Antibody Fv variants against acyl carrier protein

The target was acyl carrier protein, a small protein that carries growing acyl chains during biosynthesis.

Target sequence: METAPTSPEAFPQVPDREDLKQRLAARLRIDAAALSEKATLDQLGLDSLLLAETVADVETRYHVEFDMAVFAESLVPTLPLGAFLDLLGEGTSRGSSHARA

Starting Fv: VH: QITLKESGPTLVKPTQTLTLTCTFSGFSLDTTFNGLSWIRQPPGKALEWLALILIANLWLNNPSLKSRLTVTKDTSKNQVVLTMTNMDPVDTATYYCARLSRGIGLDYWGQGTLVTVSS VL: DIQMTQSPSSLSTSVGDRVTITCRASQGNVSYLAWYQQKPGKAPKLLIYEASTLQSGVASRFSGSGSGTDFTFTISSLQPEDVATYFCQQEGLLLITFGQGTKLEIK

In silico complex, binder last:
Amino acid sequence: METAPTSPEAFPQVPDREDLKQRLAARLRIDAAALSEKATLDQLGLDSLLLAETVADVETRYHVEFDMAVFAESLVPTLPLGAFLDLLGEGTSRGSSHARA
Amino acid sequence: QITLKESGPTLVKPTQTLTLTCTFSGFSLDTTFNGLSWIRQPPGKALEWLALILIANLWLNNPSLKSRLTVTKDTSKNQVVLTMTNMDPVDTATYYCARLSRGIGLDYWGQGTLVTVSS
Amino acid sequence: DIQMTQSPSSLSTSVGDRVTITCRASQGNVSYLAWYQQKPGKAPKLLIYEASTLQSGVASRFSGSGSGTDFTFTISSLQPEDVATYFCQQEGLLLITFGQGTKLEIK
């Protein structure tokens, strides 16, 4: 059973890996159960606009910020999905004063 | 009506830094539907992709030029700025900005600006 | 990474002739392929995207086909206004590559 805090606004959150997979599968128009973390980004058909959308969605939903120069250095077409998901989990929290509605 | 226009110096000296501005209208870079690309073309030669800027300030460079290029955007002014360091005569080219449209490609281009690099 | 090689590099033919230009990727399956027309002193104009889809407002004499590493661009009946240089372009994740171009002239 999950005992984690229920509100992202109360605590910094690490992006939920299953949520990331579900959203990416929807953007690629495939079933999330069919995603292999060993498949590379180019094998999955990810293009640059979908990539940017995924990164922006993570920043907004989880109130995190990526150093885009560092992040972009890790991106290669042959990057496995699992490694990409790990990168999306490494965002730096913006703190309590940023991204308030 | 979608438009793009390149502006900046037309003559630079070797080793100087080139700064070009693309001013665009009729679309937004704050969505996942559009990106903006810089492309150059030396006289009589092939097109060469330089850079792409997307939502989330994600920008991607041609790997062969990565250390020389920086791209920034100011969406309040509908402008994208390309900076290219350490210019050399082989960098003489017409520089274009173009819209990358989701599902289509580079569908709208600026008229281009010729940048000559000579002493 | 992927290099796009066009053939022929130049072509001179007559009005009304069928024109065929090919584009070959150096490796892999190209997932996106576009064709552009560029007239002297002008920016490129997108004609065909996703290998075979005609852009809005483009004449039906232009067509494209192919998949994988081999792609073909065709003008079914050459018109005087079709004198231009034609480029293919691929897009993969993180990389945009253009072919070297094919200069088309009328005899």

The site comprised helical residues L41, D42, S48 to E53, V55, A56, E59, M68 and A72, and loop residues G45 to D47 and L75 to P77. Binder residues are marked HC (heavy chain) or LC (light chain) and numbered sequentially along each chain; unmarked residues are the target's. At the start, the heavy chain lay mainly along S48 to A56, while LC CDR3 reached both loops. All structures and binding effects here, however plausible, were computed rather than measured.

1. HC T32->A improved predicted binding and became the baseline. This CDR1 position lay against E53 with either side chain, suggesting that the threonine hydroxyl was unnecessary. HC L58 also shifted from L51 to L75, but the contacts did not clearly explain the gain.

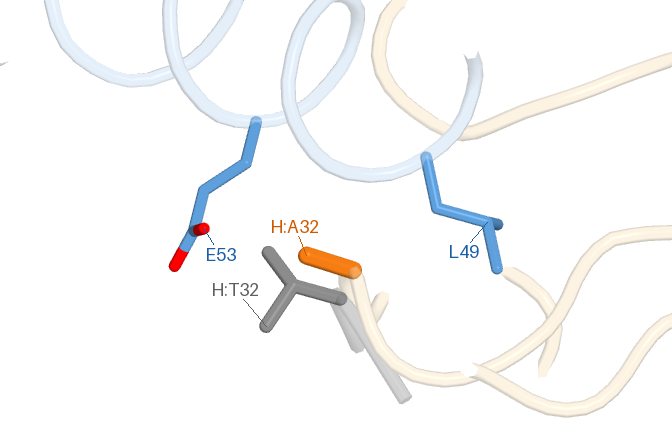
HC T32->A beside L49 and E53, with the old side chain gray, the new one orange and target residues blue. Each close-up shows one of several predicted models, with close polar atoms joined by dashes; the text goes by what most predictions agree on, which may be fewer bonds.

2. HC R102->L/LC L93->V scored far below the baseline. In the two CDR3 loops, the arginine had formed a salt bridge with E53, and the leucine had contacted L41, L46, D47, L51 and P77. The variant could not be placed reliably on the target. Removing the positive charge was a plausible cause, though the pair did not isolate it.

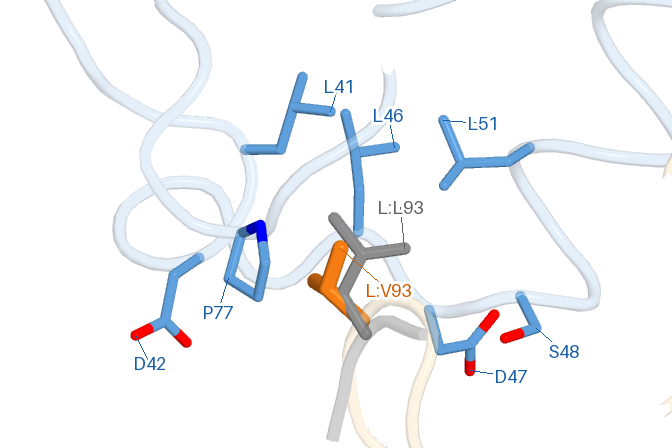
LC L93->V with L41, D42, L46, D47, S48, L51 and P77.

3. LC S31->K/LC L93->V was a better predicted binder, and both substitutions were carried forward. The CDR1 serine had made no consistent contact, whereas lysine lay against G45 and hydrogen-bonded to its backbone. Valine kept most of the leucine's neighbors, exchanging L51 for D42. LC Y32 also gained a hydrogen bond to D47, and LC L95 reached P77. Neither substitution could be credited alone, but the tolerance of valine here implicated the arginine's removal in variant 2.

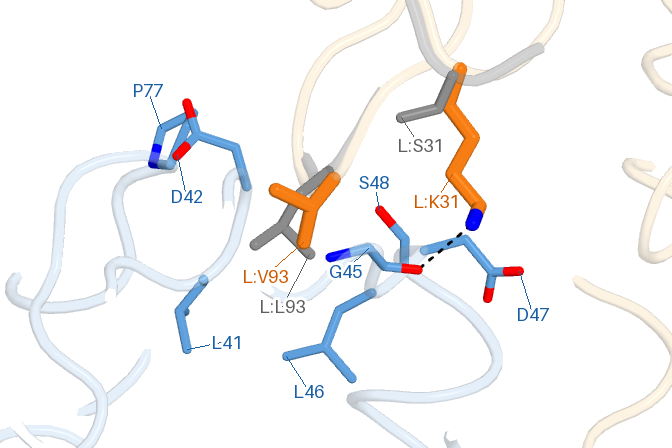
LC S31->K/LC L93->V with L41, D42, G45, L46, D47, S48 and P77.

4. With HC S101->I/HC R102->D, predicted affinity was much lower. The serine had only grazed L49, and isoleucine found no lasting partner. Aspartate still contacted L49, but lost the E53 salt bridge and put a negative charge near D47, probably causing repulsion. Packing was also lost between HC L100 and L49, LC K31 and G45, and LC Y32 and D47.

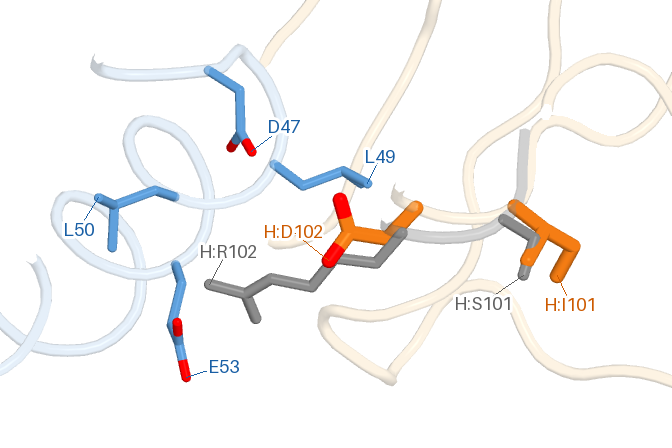
HC S101->I/HC R102->D with D47, L49, L50 and E53.

5. HC L52->Y/HC I55->E greatly reduced predicted binding. In CDR2, tyrosine met S48 more fully than leucine had, while glutamate kept the isoleucine's contact with A56 but not A52. LC L94 lost its backbone hydrogen bond to S48. A carboxylate probably suited this nonpolar alanine patch poorly, although the larger ring may also have contributed.

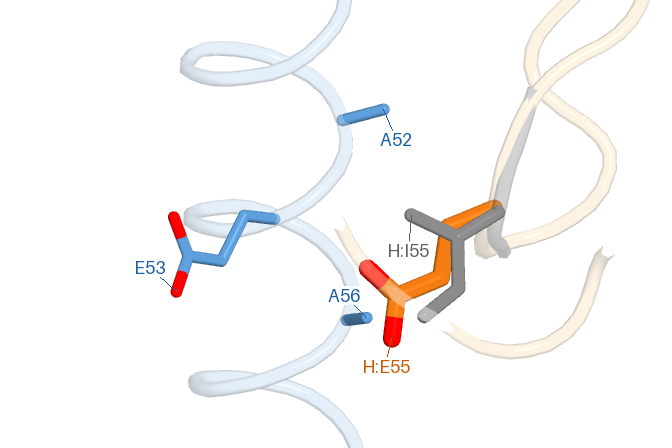
HC I55->E with A52, E53 and A56.

6. HC R102->Y/LC N29->H was strongly disfavored by the calculation. Tyrosine preserved packing against L49 but could not supply a salt bridge to E53. In CDR1, the asparagine's hydrogen bond to D42 gave way to a marginal histidine contact, and LC K31 stopped packing against G45. Either lost polar interaction could have mattered.

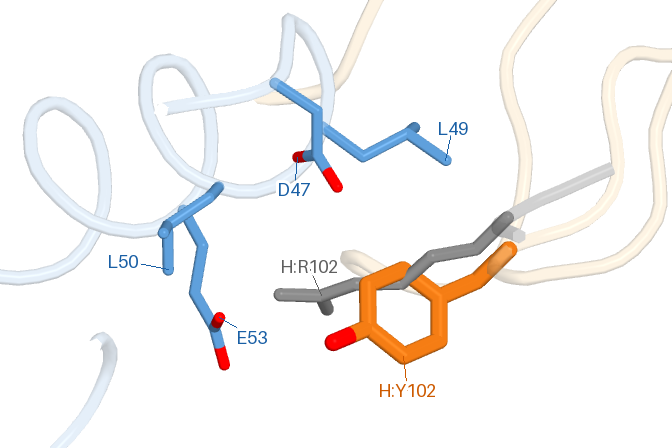
HC R102->Y with D47, L49, L50 and E53.

7. HC L52->F/HC R102->N was a far poorer predicted binder. Phenylalanine increased contact with S48, HC A56 gained contact with V55, and asparagine stayed against L49 without the E53 salt bridge. The extra packing apparently could not replace the charge pair. Alternatively, an aromatic ring at HC position 52 was itself costly, which would also fit variant 5.

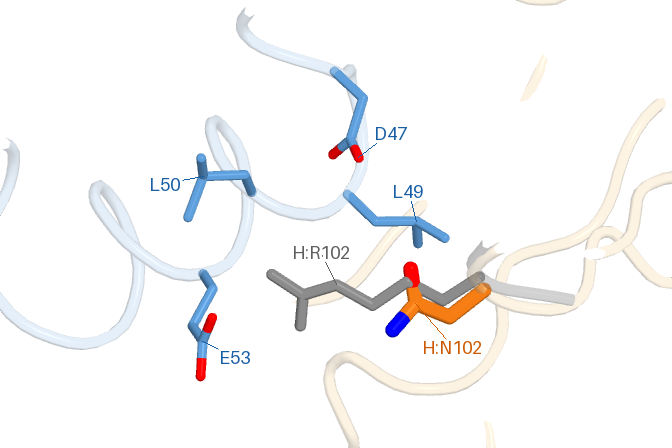
HC R102->N with D47, L49, L50 and E53.

8. HC A32->F/HC G35->W scored far below the baseline and yielded no dependable model of the complex. In CDR1, the alanine had rested against E53 and the glycine had just reached L49. Two large rings probably could not fit so close to the target helix.

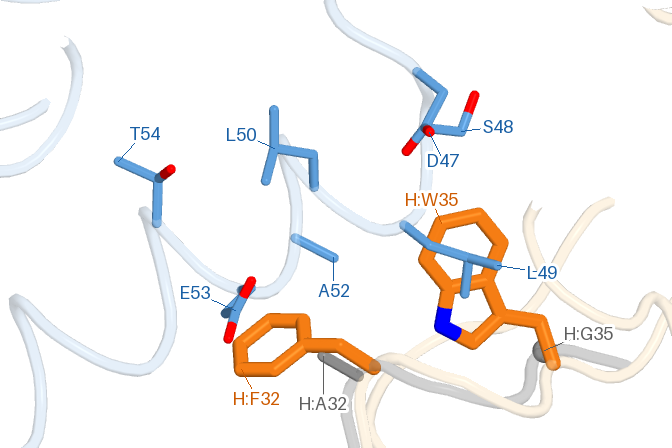
HC A32->F/HC G35->W laid onto the earlier design's pose, with D47, S48, L49, L50, A52, E53 and T54.

9. For HC N34->D/LC Y32->W, predicted binding was sharply reduced. The tyrosine had both packed against D47 and hydrogen-bonded to it; tryptophan, lacking the hydroxyl, hardly reached it. LC L95 also lost P77. HC position 34 remained at the edge of L49, although its new negative charge may have been unwelcome near this acidic site.

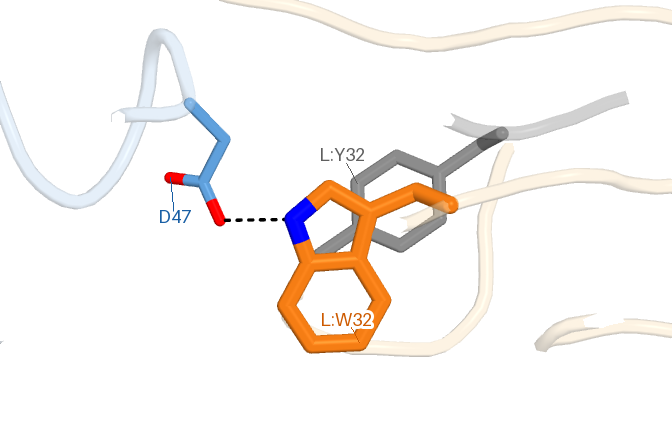
LC Y32->W with D47.

10. LC L95->M left predicted binding essentially unchanged and was not kept. This CDR3 residue traded packing against P77 for a faint contact with S48. The backbone hydrogen bond to S48 from LC L94 was replaced by one from LC V93, while HC L58 lost L75 and LC L94 lost L51. These rearrangements appeared to balance out.

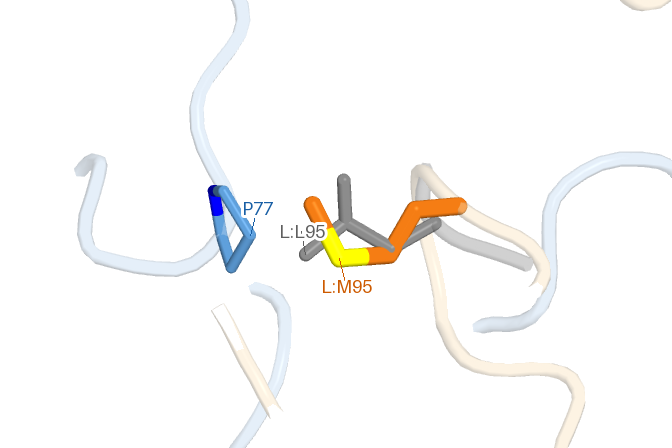
LC L95->M with P77.

11. HC L54->V lowered predicted affinity. The CDR2 leucine had covered S48, L49 and A52, whereas the shorter valine reached only the last two. LC V93 gained contact with L51, but this apparently did not make up for the lost reach.

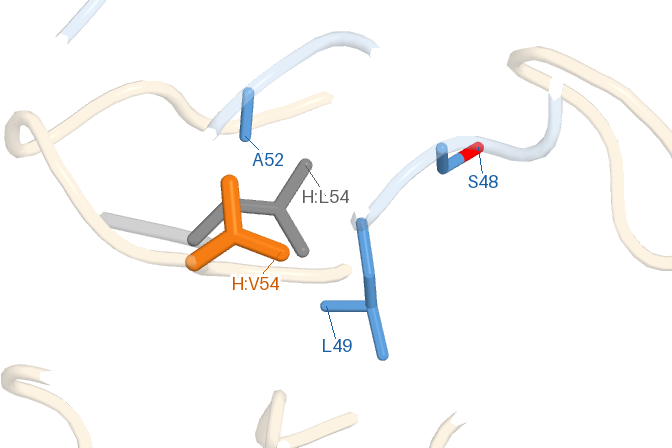
HC L54->V with S48, L49 and A52.

12. HC W59->Q/LC Y32->K scored above the baseline and replaced it. Lysine formed a salt bridge with D47 where tyrosine had offered a hydrogen bond and packing. The CDR2 tryptophan had merely brushed M68 and A72, and glutamine brushed only A72. HC L58 moved from L75 back to L51, the backbone hydrogen bond to S48 passed from LC L94 to LC V93, and LC K31 lost its hydrogen bond to G45. The new charge pair was a plausible source of the gain, but was not tested alone.

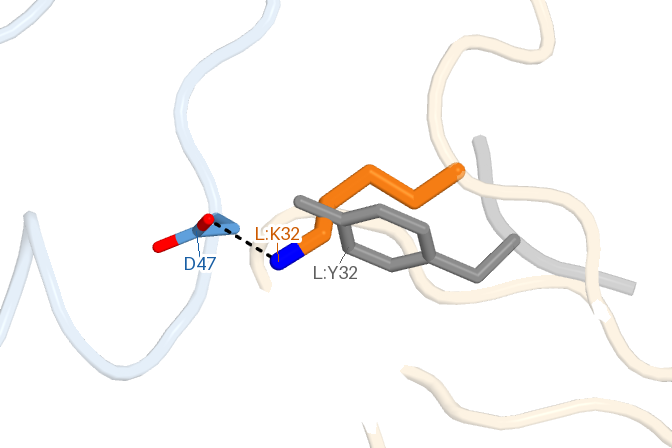
LC Y32->K with D47.

13. HC I55->T/HC R102->Q was disfavored by the calculation. The smaller, more polar threonine kept A52 but lost A56. Glutamine retained packing against L49 without the E53 salt bridge. Both reduced nonpolar coverage and the missing charge may have contributed.

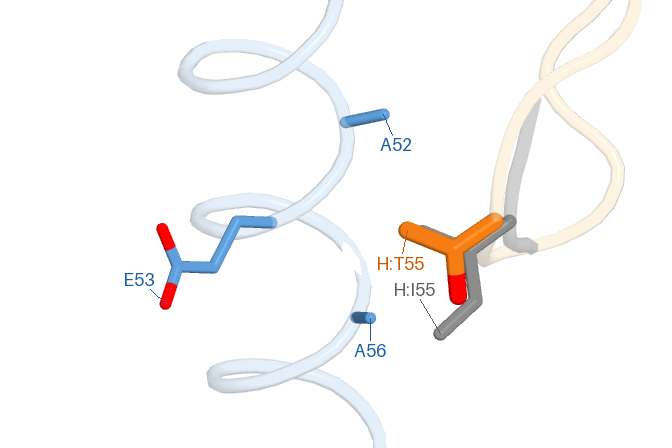
HC I55->T with A52, E53 and A56.

14. With HC G35->D/LC K32->E, predicted affinity was far lower, and no reliable binding geometry emerged. Glutamate reversed the charge that had paired with D47, while aspartate added bulk and another negative charge where glycine had skirted L49. Repulsion from the acidic site was a likely explanation.

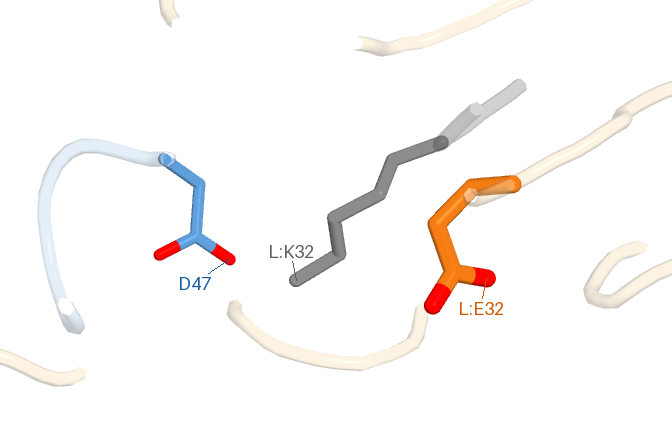
LC K32->E with D47.

15. HC A56->G/LC V93->I was a poorer predicted binder. Removing the CDR2 methyl group ended steady contact with target A56. Isoleucine kept most of the valine's packing but lost D42 and the backbone-to-backbone hydrogen bonds with L46 and S48. Its extra bulk may have displaced the loop, though the two effects were not separated.

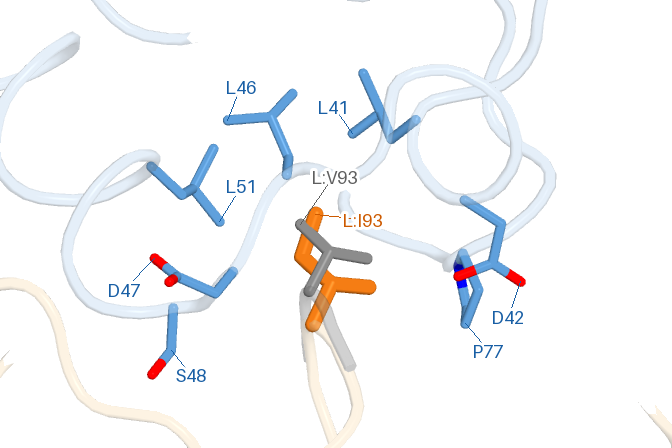
LC V93->I with L41, D42, L46, D47, S48, L51 and P77.

16. LC V93->H reduced predicted binding. Histidine hydrogen-bonded to D42 and still contacted P77, but gave up L41, L46, D47, L51 and both backbone hydrogen bonds. LC L94 also lost P77. Neither the new bond nor relief of the like-charge approach between LC E91 and D47 seemed to compensate for the valine's close fit.

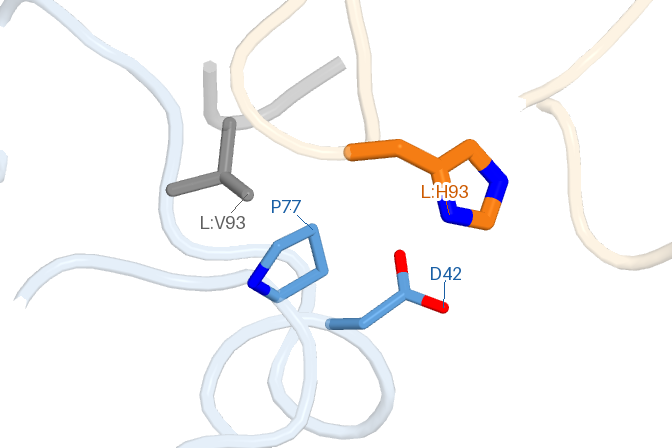
LC V93->H with D42 and P77, the old binder laid onto the new pose.

Variant 12 was the best design overall, scoring far above the start with a confidently predicted interface. It carried HC T32->A/HC W59->Q/LC S31->K/LC Y32->K/LC L93->V.

Final Fv: VH: QITLKESGPTLVKPTQTLTLTCTFSGFSLDTAFNGLSWIRQPPGKALEWLALILIANLQLNNPSLKSRLTVTKDTSKNQVVLTMTNMDPVDTATYYCARLSRGIGLDYWGQGTLVTVSS VL: DIQMTQSPSSLSTSVGDRVTITCRASQGNVKKLAWYQQKPGKAPKLLIYEASTLQSGVASRFSGSGSGTDFTFTISSLQPEDVATYFCQQEGVLLITFGQGTKLEIK

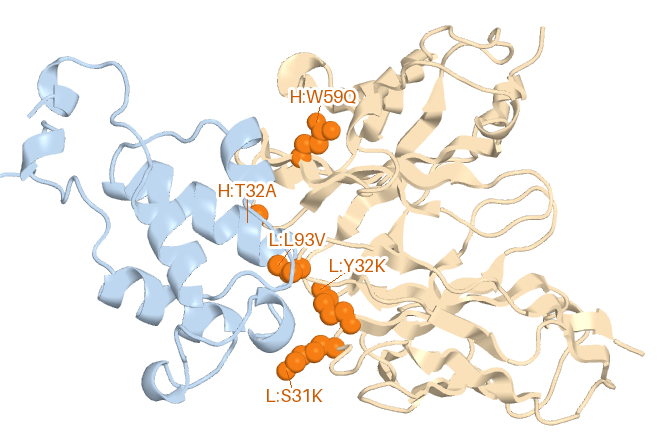
The final complex, with the target pale blue, the binder pale orange and side chains differing from the start as orange spheres.

The predictions favored a nonpolar center flanked by positive charges, with HC R102 facing E53 and LC K32 facing D47. Every variant that replaced the arginine scored lower, although each carried a second substitution. Along the helix, the preferred design used leucine at HC L54 to span S48, L49 and A52, aliphatic packing from HC I55, HC A56, HC L58 and HC L100, and a small side chain at HC A32. At the target's loops, compact LC V93 combined packing with backbone hydrogen bonds, while LC L94 covered L75 to P77.

The calculation disfavored shortening HC L54 and placing histidine at LC position 93. On the less certain evidence of paired substitutions, it also disfavored new acidic residues at the interface, aromatic rings at HC positions 32, 35 and 52, and trimming the side chains that covered target A56.